# Sequential substitutions in a nanobody against an HRDC domain-containing protein from Desulfovibrionaceae

Target, HRDC domain-containing protein (the sequence may be one domain of it): MKYAFFSVPVGCKESERELNSFCATHRILAVDKHFVVDSGSGFWTFCISYIGIDPVKSAPRQKVDYKEVLSESEFSVFAELRRLRKDLADKGGVPAYAVFTNEQLAAFVRDKIITKSGMESVAGVGAAKIKSYAEVFLPVLKKLFLDPDQTQSVSRDEANSNQNQ

Starting nanobody, numbered sequentially along the chain: QVQLQESGGGLVQAGGSLRLSCAASGRTVSELTIGWFRQAPGKEREFVTAIYSRIGATNYADSVKGRFTISRDNAKNTAYLQMNSLKPEDTAVYYCAGAKGIVGGRESWYDYWGQGTQVTVSS

Backbone model:
Amino acid sequence: MKYAFFSVPVGCKESERELNSFCATHRILAVDKHFVVDSGSGFWTFCISYIGIDPVKSAPRQKVDYKEVLSESEFSVFAELRRLRKDLADKGGVPAYAVFTNEQLAAFVRDKIITKSGMESVAGVGAAKIKSYAEVFLPVLKKLFLDPDQTQSVSRDEANSNQNQ
Amino acid sequence: QVQLQESGGGLVQAGGSLRLSCAASGRTVSELTIGWFRQAPGKEREFVTAIYSRIGATNYADSVKGRFTISRDNAKNTAYLQMNSLKPEDTAVYYCAGAKGIVGGRESWYDYWGQGTQVTVSS
Repeated sequence: MKYAFFSVPVGCKESERELNSFCATHRILAVDKHFVVDSGSGFWTFCISYIGIDPVKSAPRQKVDYKEVLSESEFSVFAELRRLRKDLADKGGVPAYAVFTNEQLAAFVRDKIITKSGMESVAGVGAAKIKSYAEVFLPVLKKLFLDPDQTQSVSRDEANSNQNQ
Repeated sequence: QVQLQESGGGLVQAGGSLRLSCAASGRTVSELTIGWFRQAPGKEREFVTAIYSRIGATNYADSVKGRFTISRDNAKNTAYLQMNSLKPEDTAVYYCAGAKGIVGGRESWYDYWGQGTQVTVSS
């Protein structure tokens, strides 16, 4: 949500036109107006609340249901990676997202990542995370993608209940 | 309580092979990450390899990749380290270690340790 401020002197067509043009080209949420008299002259002050396009503010923030966005086989691998993340987070005394976020784990699964360079290509995965966790994650990823018969140990319900970690 | 017992160490000529065993009790071997560590005289203990809890993924130190193979046999409750193409620098005391859940190659993450078995590789 953004704010725009206008001052419209009484009878000023130029200021009136500017305000009307702004309202016609933006999605208005609220208009707060106040009339001010200053030294015998009157003008209208406006505070307009509107929706602006901001890449940061428009970024998705919704909880992702990975059961719905991953195939059944992908979700099985994802669930195992979440279990691994929990083991490491618990041993290290850190929150799960400090290891890898759910979005990063899902990217490893979708892209079938089995190398350090592959992991580094994922947004938010830098040298520090690679140094700390790639040694443990890469053997698991290789096993699950190159020898998939071992992937059936984790229930979908358990994995879904932990997705906001 | 979990207990680990190594066996199979000994003297072998360079280029030879040796298989170490790590018998587990108190827990099923597949419930543990089983790691092998080694300590050469005058050196710190170093990670060699591990087989991960449940899924059986394996991790190898670079110095042993392609020569050493870790495996487990759930019926015998035993993990194995097959060592091929042995070199004199492989001479060390080899330790079996265990942890609940999946852990990496840091020895501080392993809760259970065997007594060690000597491997000597002659030139």

The structures and the binding changes reported here were all computed, by a model that scored predicted interfaces; none was measured.

1. The first design combined Arg54Thr in CDR2 with Asp111Asn in CDR3. It scored far below the parent sequence, here the starting nanobody, which was retained. In the parent, Arg54 formed a salt bridge with the target's Glu80 and packed against the target's Arg83, despite the like charge, while Asp111 formed a salt bridge with the target's Lys91. The model could not place Thr54 or Asn111 reliably. Both replacements are uncharged, so the loss of two salt bridges probably contributed, although the pair does not show which mattered more.

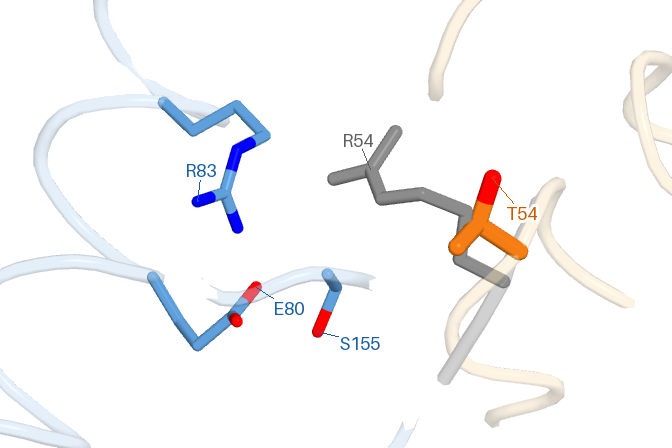
Close-up of Arg54Thr with target residues Glu80, Arg83 and Ser155; the old side chain is gray, the new one orange and the target's residues blue. Here and below, any dashes link polar atoms that lie close in one sampled model; a bond that most other predictions lack is treated as absent in the text.

2. The second design paired Tyr52Phe in CDR2 with Gly101Tyr in CDR3. It was predicted to weaken binding, and the parent sequence stayed unchanged. Phe52 kept all of Tyr52's contacts, with the target's Val136, Pro139 and Val140. Tyr101 packed against the target's Asp87, which Gly101 had only grazed, but the neighboring Ile102 lost its backbone hydrogen bond to that same Asp87. The new packing may not have repaid the lost hydrogen bond; the two substitutions were not separated.

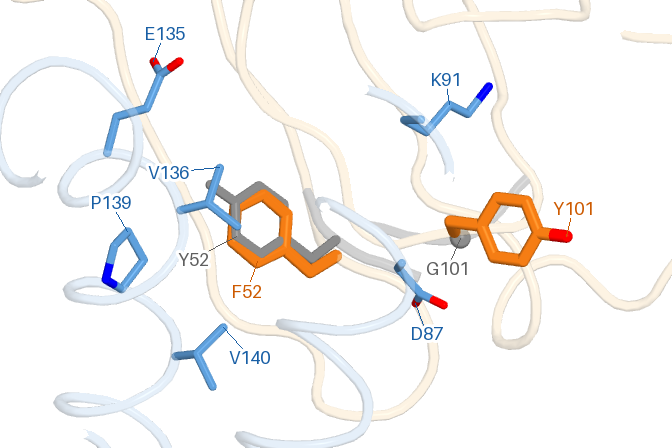
Close-up of Tyr52Phe and Gly101Tyr with target residues Asp87, Lys91, Glu135, Val136, Pro139 and Val140.

3. Gly104Tyr, in CDR3, was the only substitution in the third design. The result scored far below the parent sequence and was not carried forward. Gly104 made only slight contact with the target's Glu135 and Val136, and the model found no dependable position for Tyr104. Glycine has no side chain, so a likely reason is that the large aromatic ring did not fit in the space available.

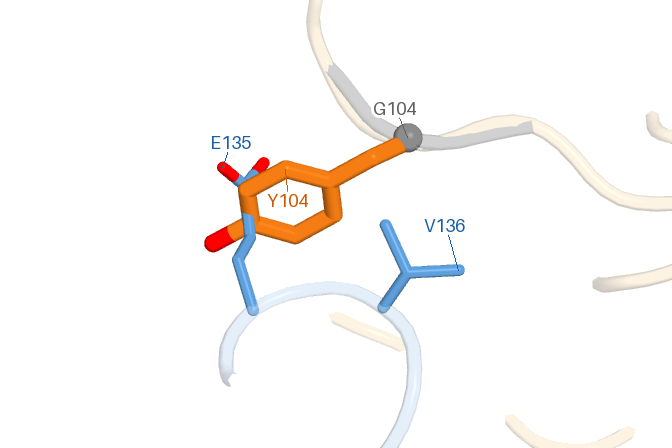
Close-up of Gly104Tyr, laid onto the earlier design's pose, with target residues Glu135 and Val136.

4. The fourth design carried Ala57Gly, in CDR2. Binding was predicted to weaken greatly, and the parent sequence was kept. Ala57 packed against the target's Pro139, Val140 and Lys143; Gly57 was not placed with confidence. The substitution removes only a methyl group, which suggests that this small nonpolar contact was worth more than its size implies.

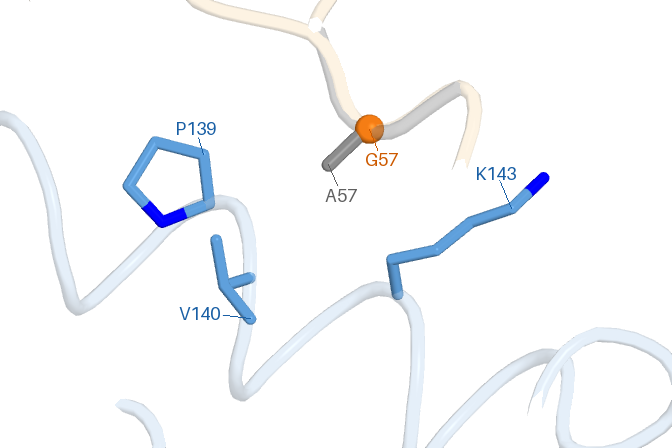
Close-up of Ala57Gly, laid onto the earlier design's pose, with target residues Pro139, Val140 and Lys143.

5. In the fifth design, Asn59Tyr in CDR2 was joined by Gly104Leu in CDR3. The pair scored below the parent sequence, which again remained in place. Asn59 had packed against the target's Pro139, and Gly104 had lain close to the target's Glu135 and Val136 with little real contact. Neither new side chain received a trustworthy position. Both are larger than the residues they replaced, so crowding is a plausible cause, but the design does not show at which position.

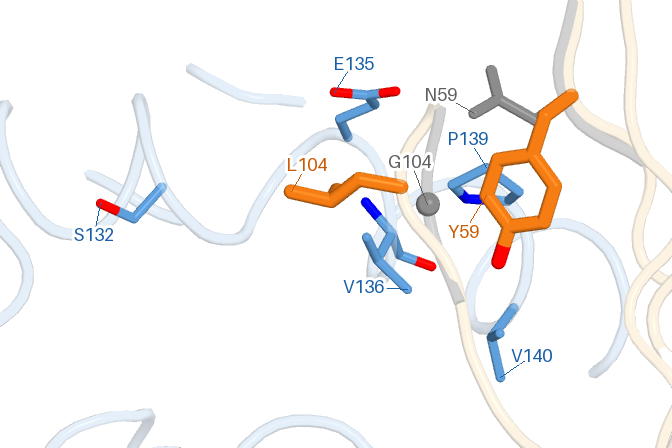
Close-up of Asn59Tyr and Gly104Leu, laid onto the earlier design's pose, with target residues Ser132, Glu135, Val136, Pro139 and Val140.

6. Arg54Tyr in CDR2 and Gly104Met in CDR3 made up the sixth design. It scored far below the parent sequence and was set aside. Arg54 again stood to lose its salt bridge with the target's Glu80 and its packing on the target's Arg83, and the model placed neither Tyr54 nor Met104 reliably. Tyrosine can pack, but it cannot replace arginine's positive charge opposite Glu80, which may account for part of the drop. The share due to Met104 is unknown.

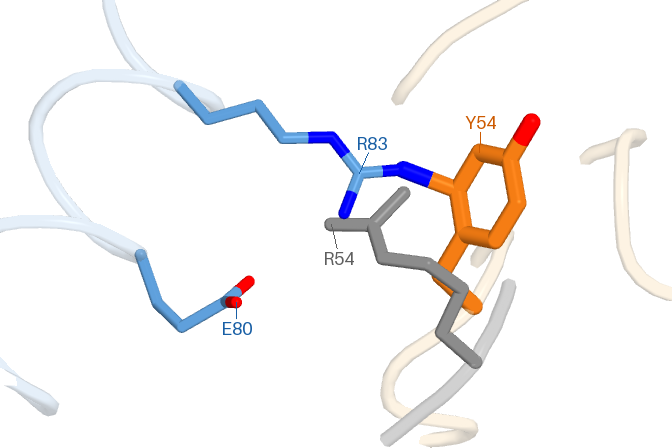
Close-up of Arg54Tyr with target residues Glu80 and Arg83.

7. The seventh design brought together Tyr52Phe and Ile55Val, both in CDR2. It scored above the parent sequence and became the new parent. Phe52 kept Tyr52's packing on the target's Val136, Pro139 and Val140. Val55 held Ile55's contacts with the target's Glu80 and Val140 and added Lys143 and Leu144, while the unchanged Arg54 gained a salt bridge with the target's Asp87. The wider contacts around Val55 and Arg54 probably helped, but the gain belongs to the pair, since neither substitution was tested alone.

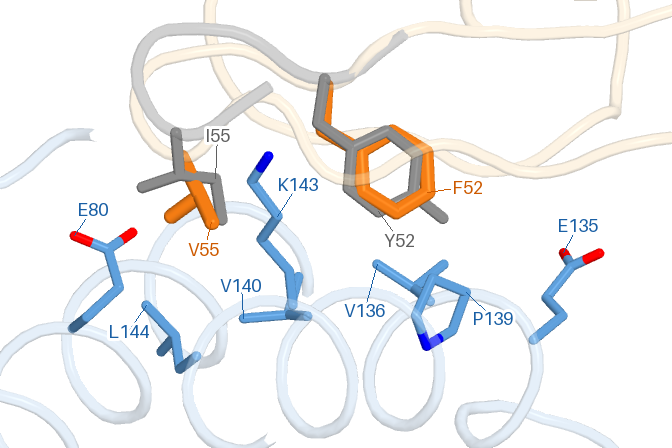
Close-up of Ile55Val and Tyr52Phe with target residues Glu80, Glu135, Val136, Pro139, Val140, Lys143 and Leu144.

8. Gly105Ser, in CDR3, was the sole change in the eighth design. It was predicted to strengthen binding and was carried forward as the parent sequence. In the preceding parent, Gly105 made only slight contact with the target's Glu135. Ser105 formed two kinds of hydrogen bond to that residue, one through its backbone and one through its side chain. A small polar side chain facing a charged glutamate is a reasonable explanation for the improvement.

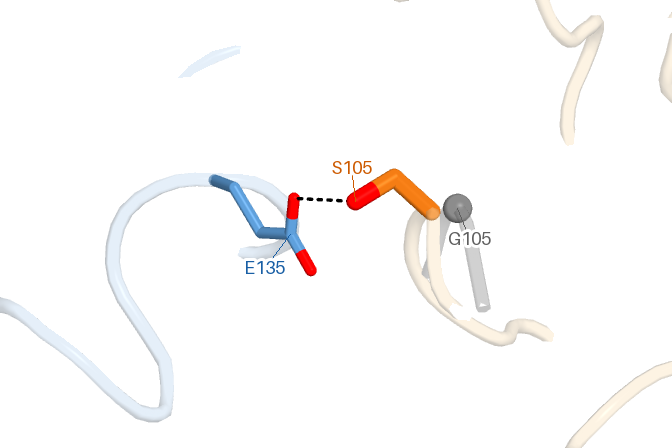
Close-up of Gly105Ser with target residue Glu135.

9. The ninth design replaced a CDR3 residue through Ile102Tyr. It scored above the parent sequence and took its place. Ile102 had packed on the target's Leu84 and Val136 and made a backbone hydrogen bond to the target's Asp87. Tyr102 kept all three interactions, packed additionally on Glu80, Asp87 and Val140, and made a side-chain hydrogen bond to Glu80. In exchange, Phe52 lost its packing on Val140 and Arg54 its salt bridge with Asp87. Tyrosine's combination of an aromatic ring and a polar hydroxyl probably suited this mixed surface and outweighed those losses.

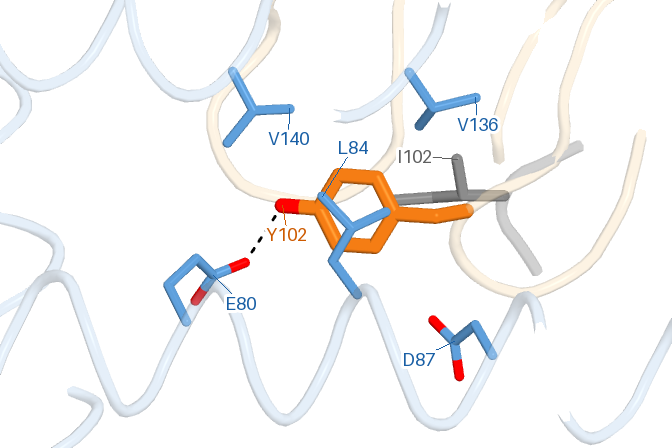
Close-up of Ile102Tyr with target residues Glu80, Leu84, Asp87, Val136 and Val140.

10. Thr58Tyr, in CDR2, formed the tenth design. It scored far below the parent sequence, which was retained. Thr58 only grazed the target's Pro139, and Tyr58 did no more. The neighboring Asn59 even gained a side-chain hydrogen bond to the backbone of the target's Glu135. The contacts therefore do not explain the size of the predicted loss.

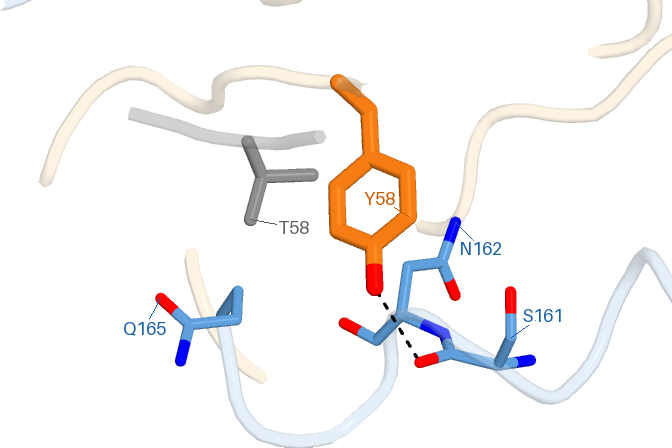
Close-up of Thr58Tyr with target residues Ser161, Asn162 and Gln165.

11. The eleventh design returned to the same CDR2 position with Thr58Asp. Binding was again predicted to weaken greatly, and the parent sequence did not change. Asp58 could not be placed with confidence, and Thr58's slight contact with the target's Pro139 was too small to account for the result. A bulky aromatic and a small acidic residue had now both failed here in the predictions, without a clear cause in the contacts.

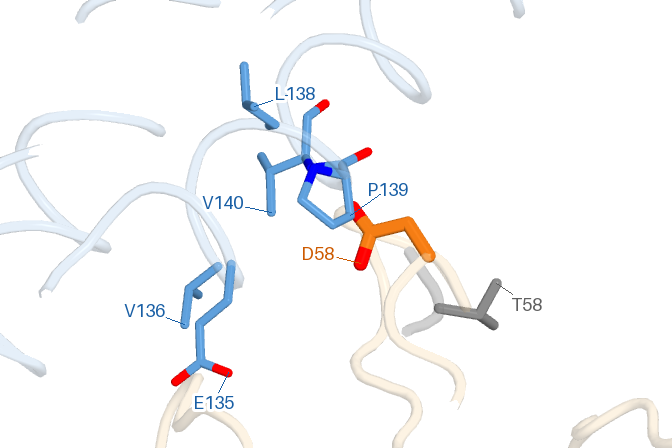
Close-up of Thr58Asp, laid onto the earlier design's pose, with target residues Glu135, Val136, Leu138, Pro139 and Val140.

12. The twelfth design tested Ala57Tyr in CDR2. It scored far below the parent sequence and was not adopted. Ala57 still packed on the target's Pro139, Val140 and Lys143, whereas Tyr57 had no reliable position. Alanine's close contacts suggest that there was little room for a much larger side chain.

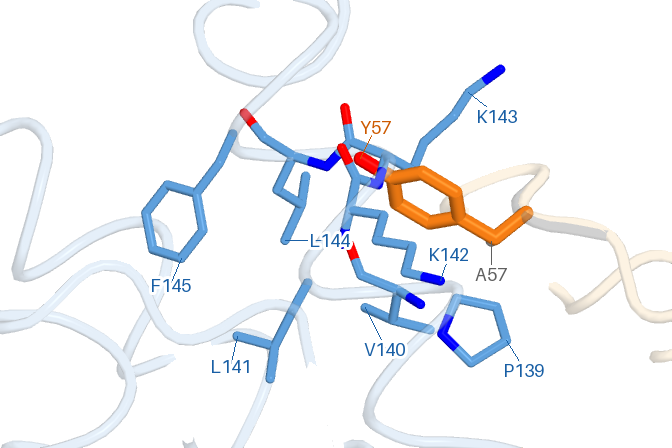
Close-up of Ala57Tyr, laid onto the earlier design's pose, with target residues Pro139, Val140, Leu141, Lys142, Lys143, Leu144 and Phe145.

13. Gly104Lys, in CDR3, was the single substitution of the thirteenth design. The score fell far below that of the parent sequence, which was kept. Gly104 lay near the target's Leu88, Glu135 and Val136 without packing firmly on any of them. Lysine's positive charge might have been expected to suit Glu135, yet the model gave Lys104 no dependable position. Its long side chain may simply have been too large for the site.

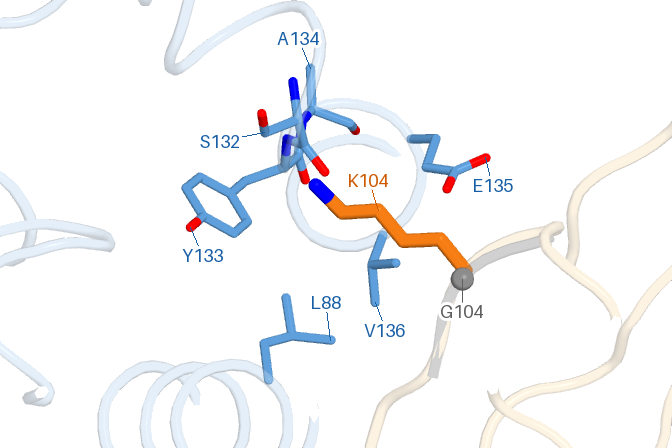
Close-up of Gly104Lys, laid onto the earlier design's pose, with target residues Leu88, Ser132, Tyr133, Ala134, Glu135 and Val136.

14. Two CDR2 substitutions, Arg54Glu and Ala57Leu, were combined in the fourteenth design. Together they were predicted to weaken binding greatly, and the parent sequence was unaltered. Arg54 formed a salt bridge with the target's Glu80 and packed on Glu80 and Arg83; Ala57 packed on the target's Pro139, Val140 and Lys143. Neither replacement was placed reliably. Glu54 would bring a negative charge toward the negative Glu80, a likely handicap, but Leu57 may have contributed as well.

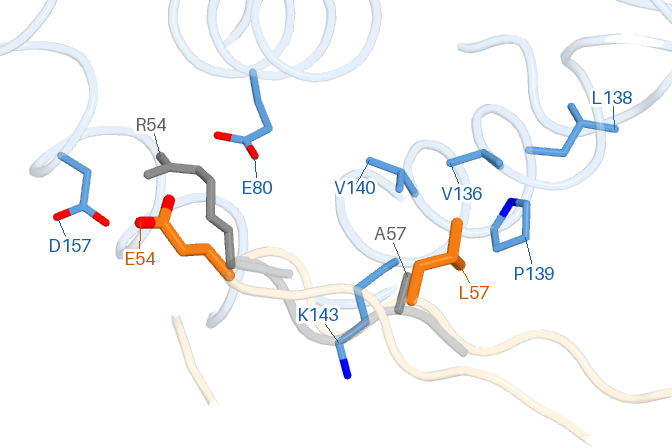
Close-up of Arg54Glu and Ala57Leu, laid onto the earlier design's pose, with target residues Glu80, Val136, Leu138, Pro139, Val140, Lys143 and Asp157.

15. The fifteenth design joined Arg54Ser in CDR2 to Tyr102Thr in CDR3. It scored below the parent sequence, which stayed in use. Ser54 exchanged the salt bridge with the target's Glu80 for a hydrogen bond. Thr102 kept the backbone hydrogen bond to the target's Asp87 but lost Tyr102's packing and its hydrogen bond to Glu80. The predicted pose also shifted, with Phe52 regaining Val140 and Ala57 losing Lys143. Two smaller side chains probably left less contact overall, though their effects cannot be separated.

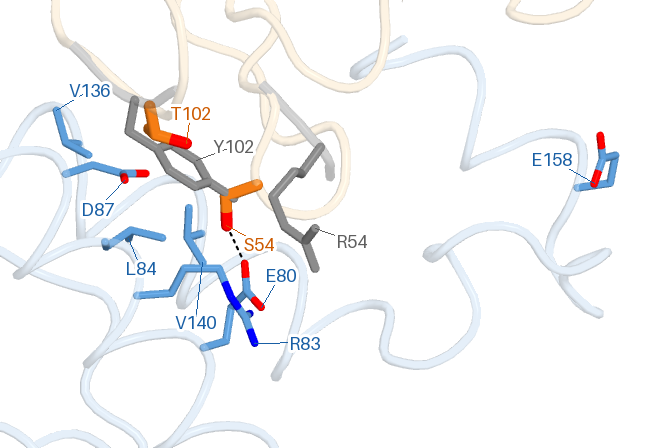
Close-up of Tyr102Thr and Arg54Ser with target residues Glu80, Arg83, Leu84, Asp87, Val136, Val140 and Glu158.

16. Phe52Trp in CDR2 and Tyr102Val in CDR3 were introduced together in the sixteenth design. The pair scored far below the parent sequence and was rejected. Trp52 kept the packing on the target's Val136 and Pro139 and added a side-chain hydrogen bond to the backbone of Val136. Val102 retained packing on Leu84 and Val136 and the backbone hydrogen bond to Asp87, but lost the contacts with Glu80 and Val140. Valine's lack of an aromatic ring and hydroxyl may explain some of the deficit; the contacts do not clearly account for its size.

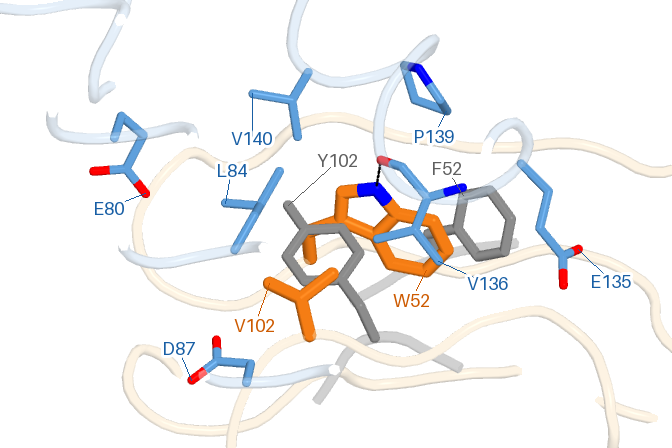
Close-up of Tyr102Val and Phe52Trp with target residues Glu80, Leu84, Asp87, Glu135, Val136, Pro139 and Val140.

17. The seventeenth design contained Arg54Tyr in CDR2 and Tyr102Phe in CDR3. It was predicted to weaken binding greatly, leaving the parent sequence as it was. Neither new side chain had a dependable position. Tyr54 lacks the positive charge that Arg54 offered the target's Glu80, and Phe102 lacks the hydroxyl with which Tyr102 could hydrogen-bond to the same residue. Both losses point to Glu80 as a plausible weak spot, without showing which counted more.

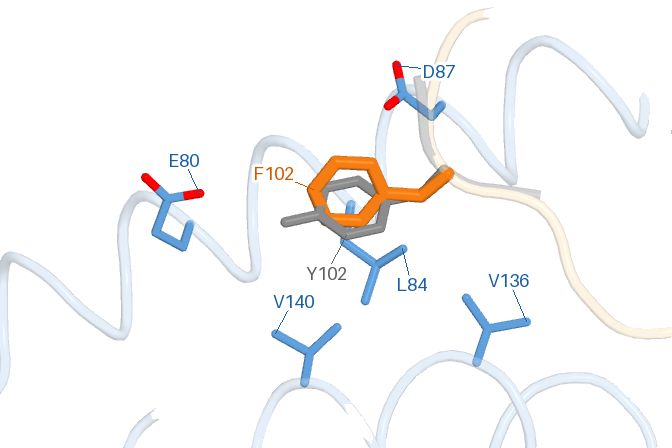
Close-up of Tyr102Phe with target residues Glu80, Leu84, Asp87, Val136 and Val140.

The best design overall was the parent sequence established by the ninth design, carrying Tyr52Phe, Ile55Val, Ile102Tyr and Gly105Ser. It scored far above the starting nanobody, and its predicted interface was confident.

Final sequence: QVQLQESGGGLVQAGGSLRLSCAASGRTVSELTIGWFRQAPGKEREFVTAIFSRVGATNYADSVKGRFTISRDNAKNTAYLQMNSLKPEDTAVYYCAGAKGYVGSRESWYDYWGQGTQVTVSS

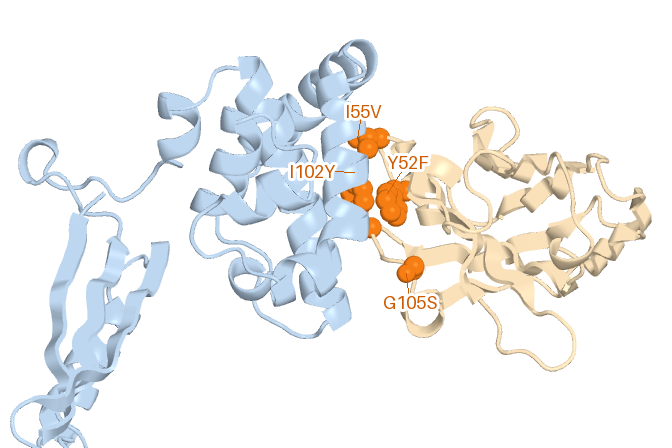
The whole final complex, with the target in pale blue, the binder in pale orange and the side chains that differ from the start as orange spheres.

## What this target wants from a binder

The predictions favor a binder that matches two kinds of surface on the target's helices: charged residues, chiefly Glu80, Asp87, Lys91 and Glu135, and a nonpolar patch around Val136, Pro139 and Val140.

At binder position 102, they favor tyrosine, which can pack broadly and hydrogen-bond to Glu80. It outscored isoleucine directly; threonine, valine and phenylalanine appeared only in weaker pairs. At position 105, serine was favored over glycine for its added hydrogen bond to Glu135.

Position 54 appears to need arginine's positive charge near Glu80. Threonine, tyrosine, glutamate and serine all accompanied lower scores, but always beside another substitution, so this remains an inference. Asp111 likewise seems suited to Lys91, on the evidence of one paired design.

Phenylalanine at 52 and valine at 55 suit the nonpolar patch and its edge, though their benefit was shown only jointly. Alanine is favored at 57: glycine and tyrosine each scored far lower alone.

The predictions advise against filling position 104, where tyrosine and lysine failed singly and leucine and methionine failed in pairs. They also favor leaving Thr58 alone, although the contacts do not show why.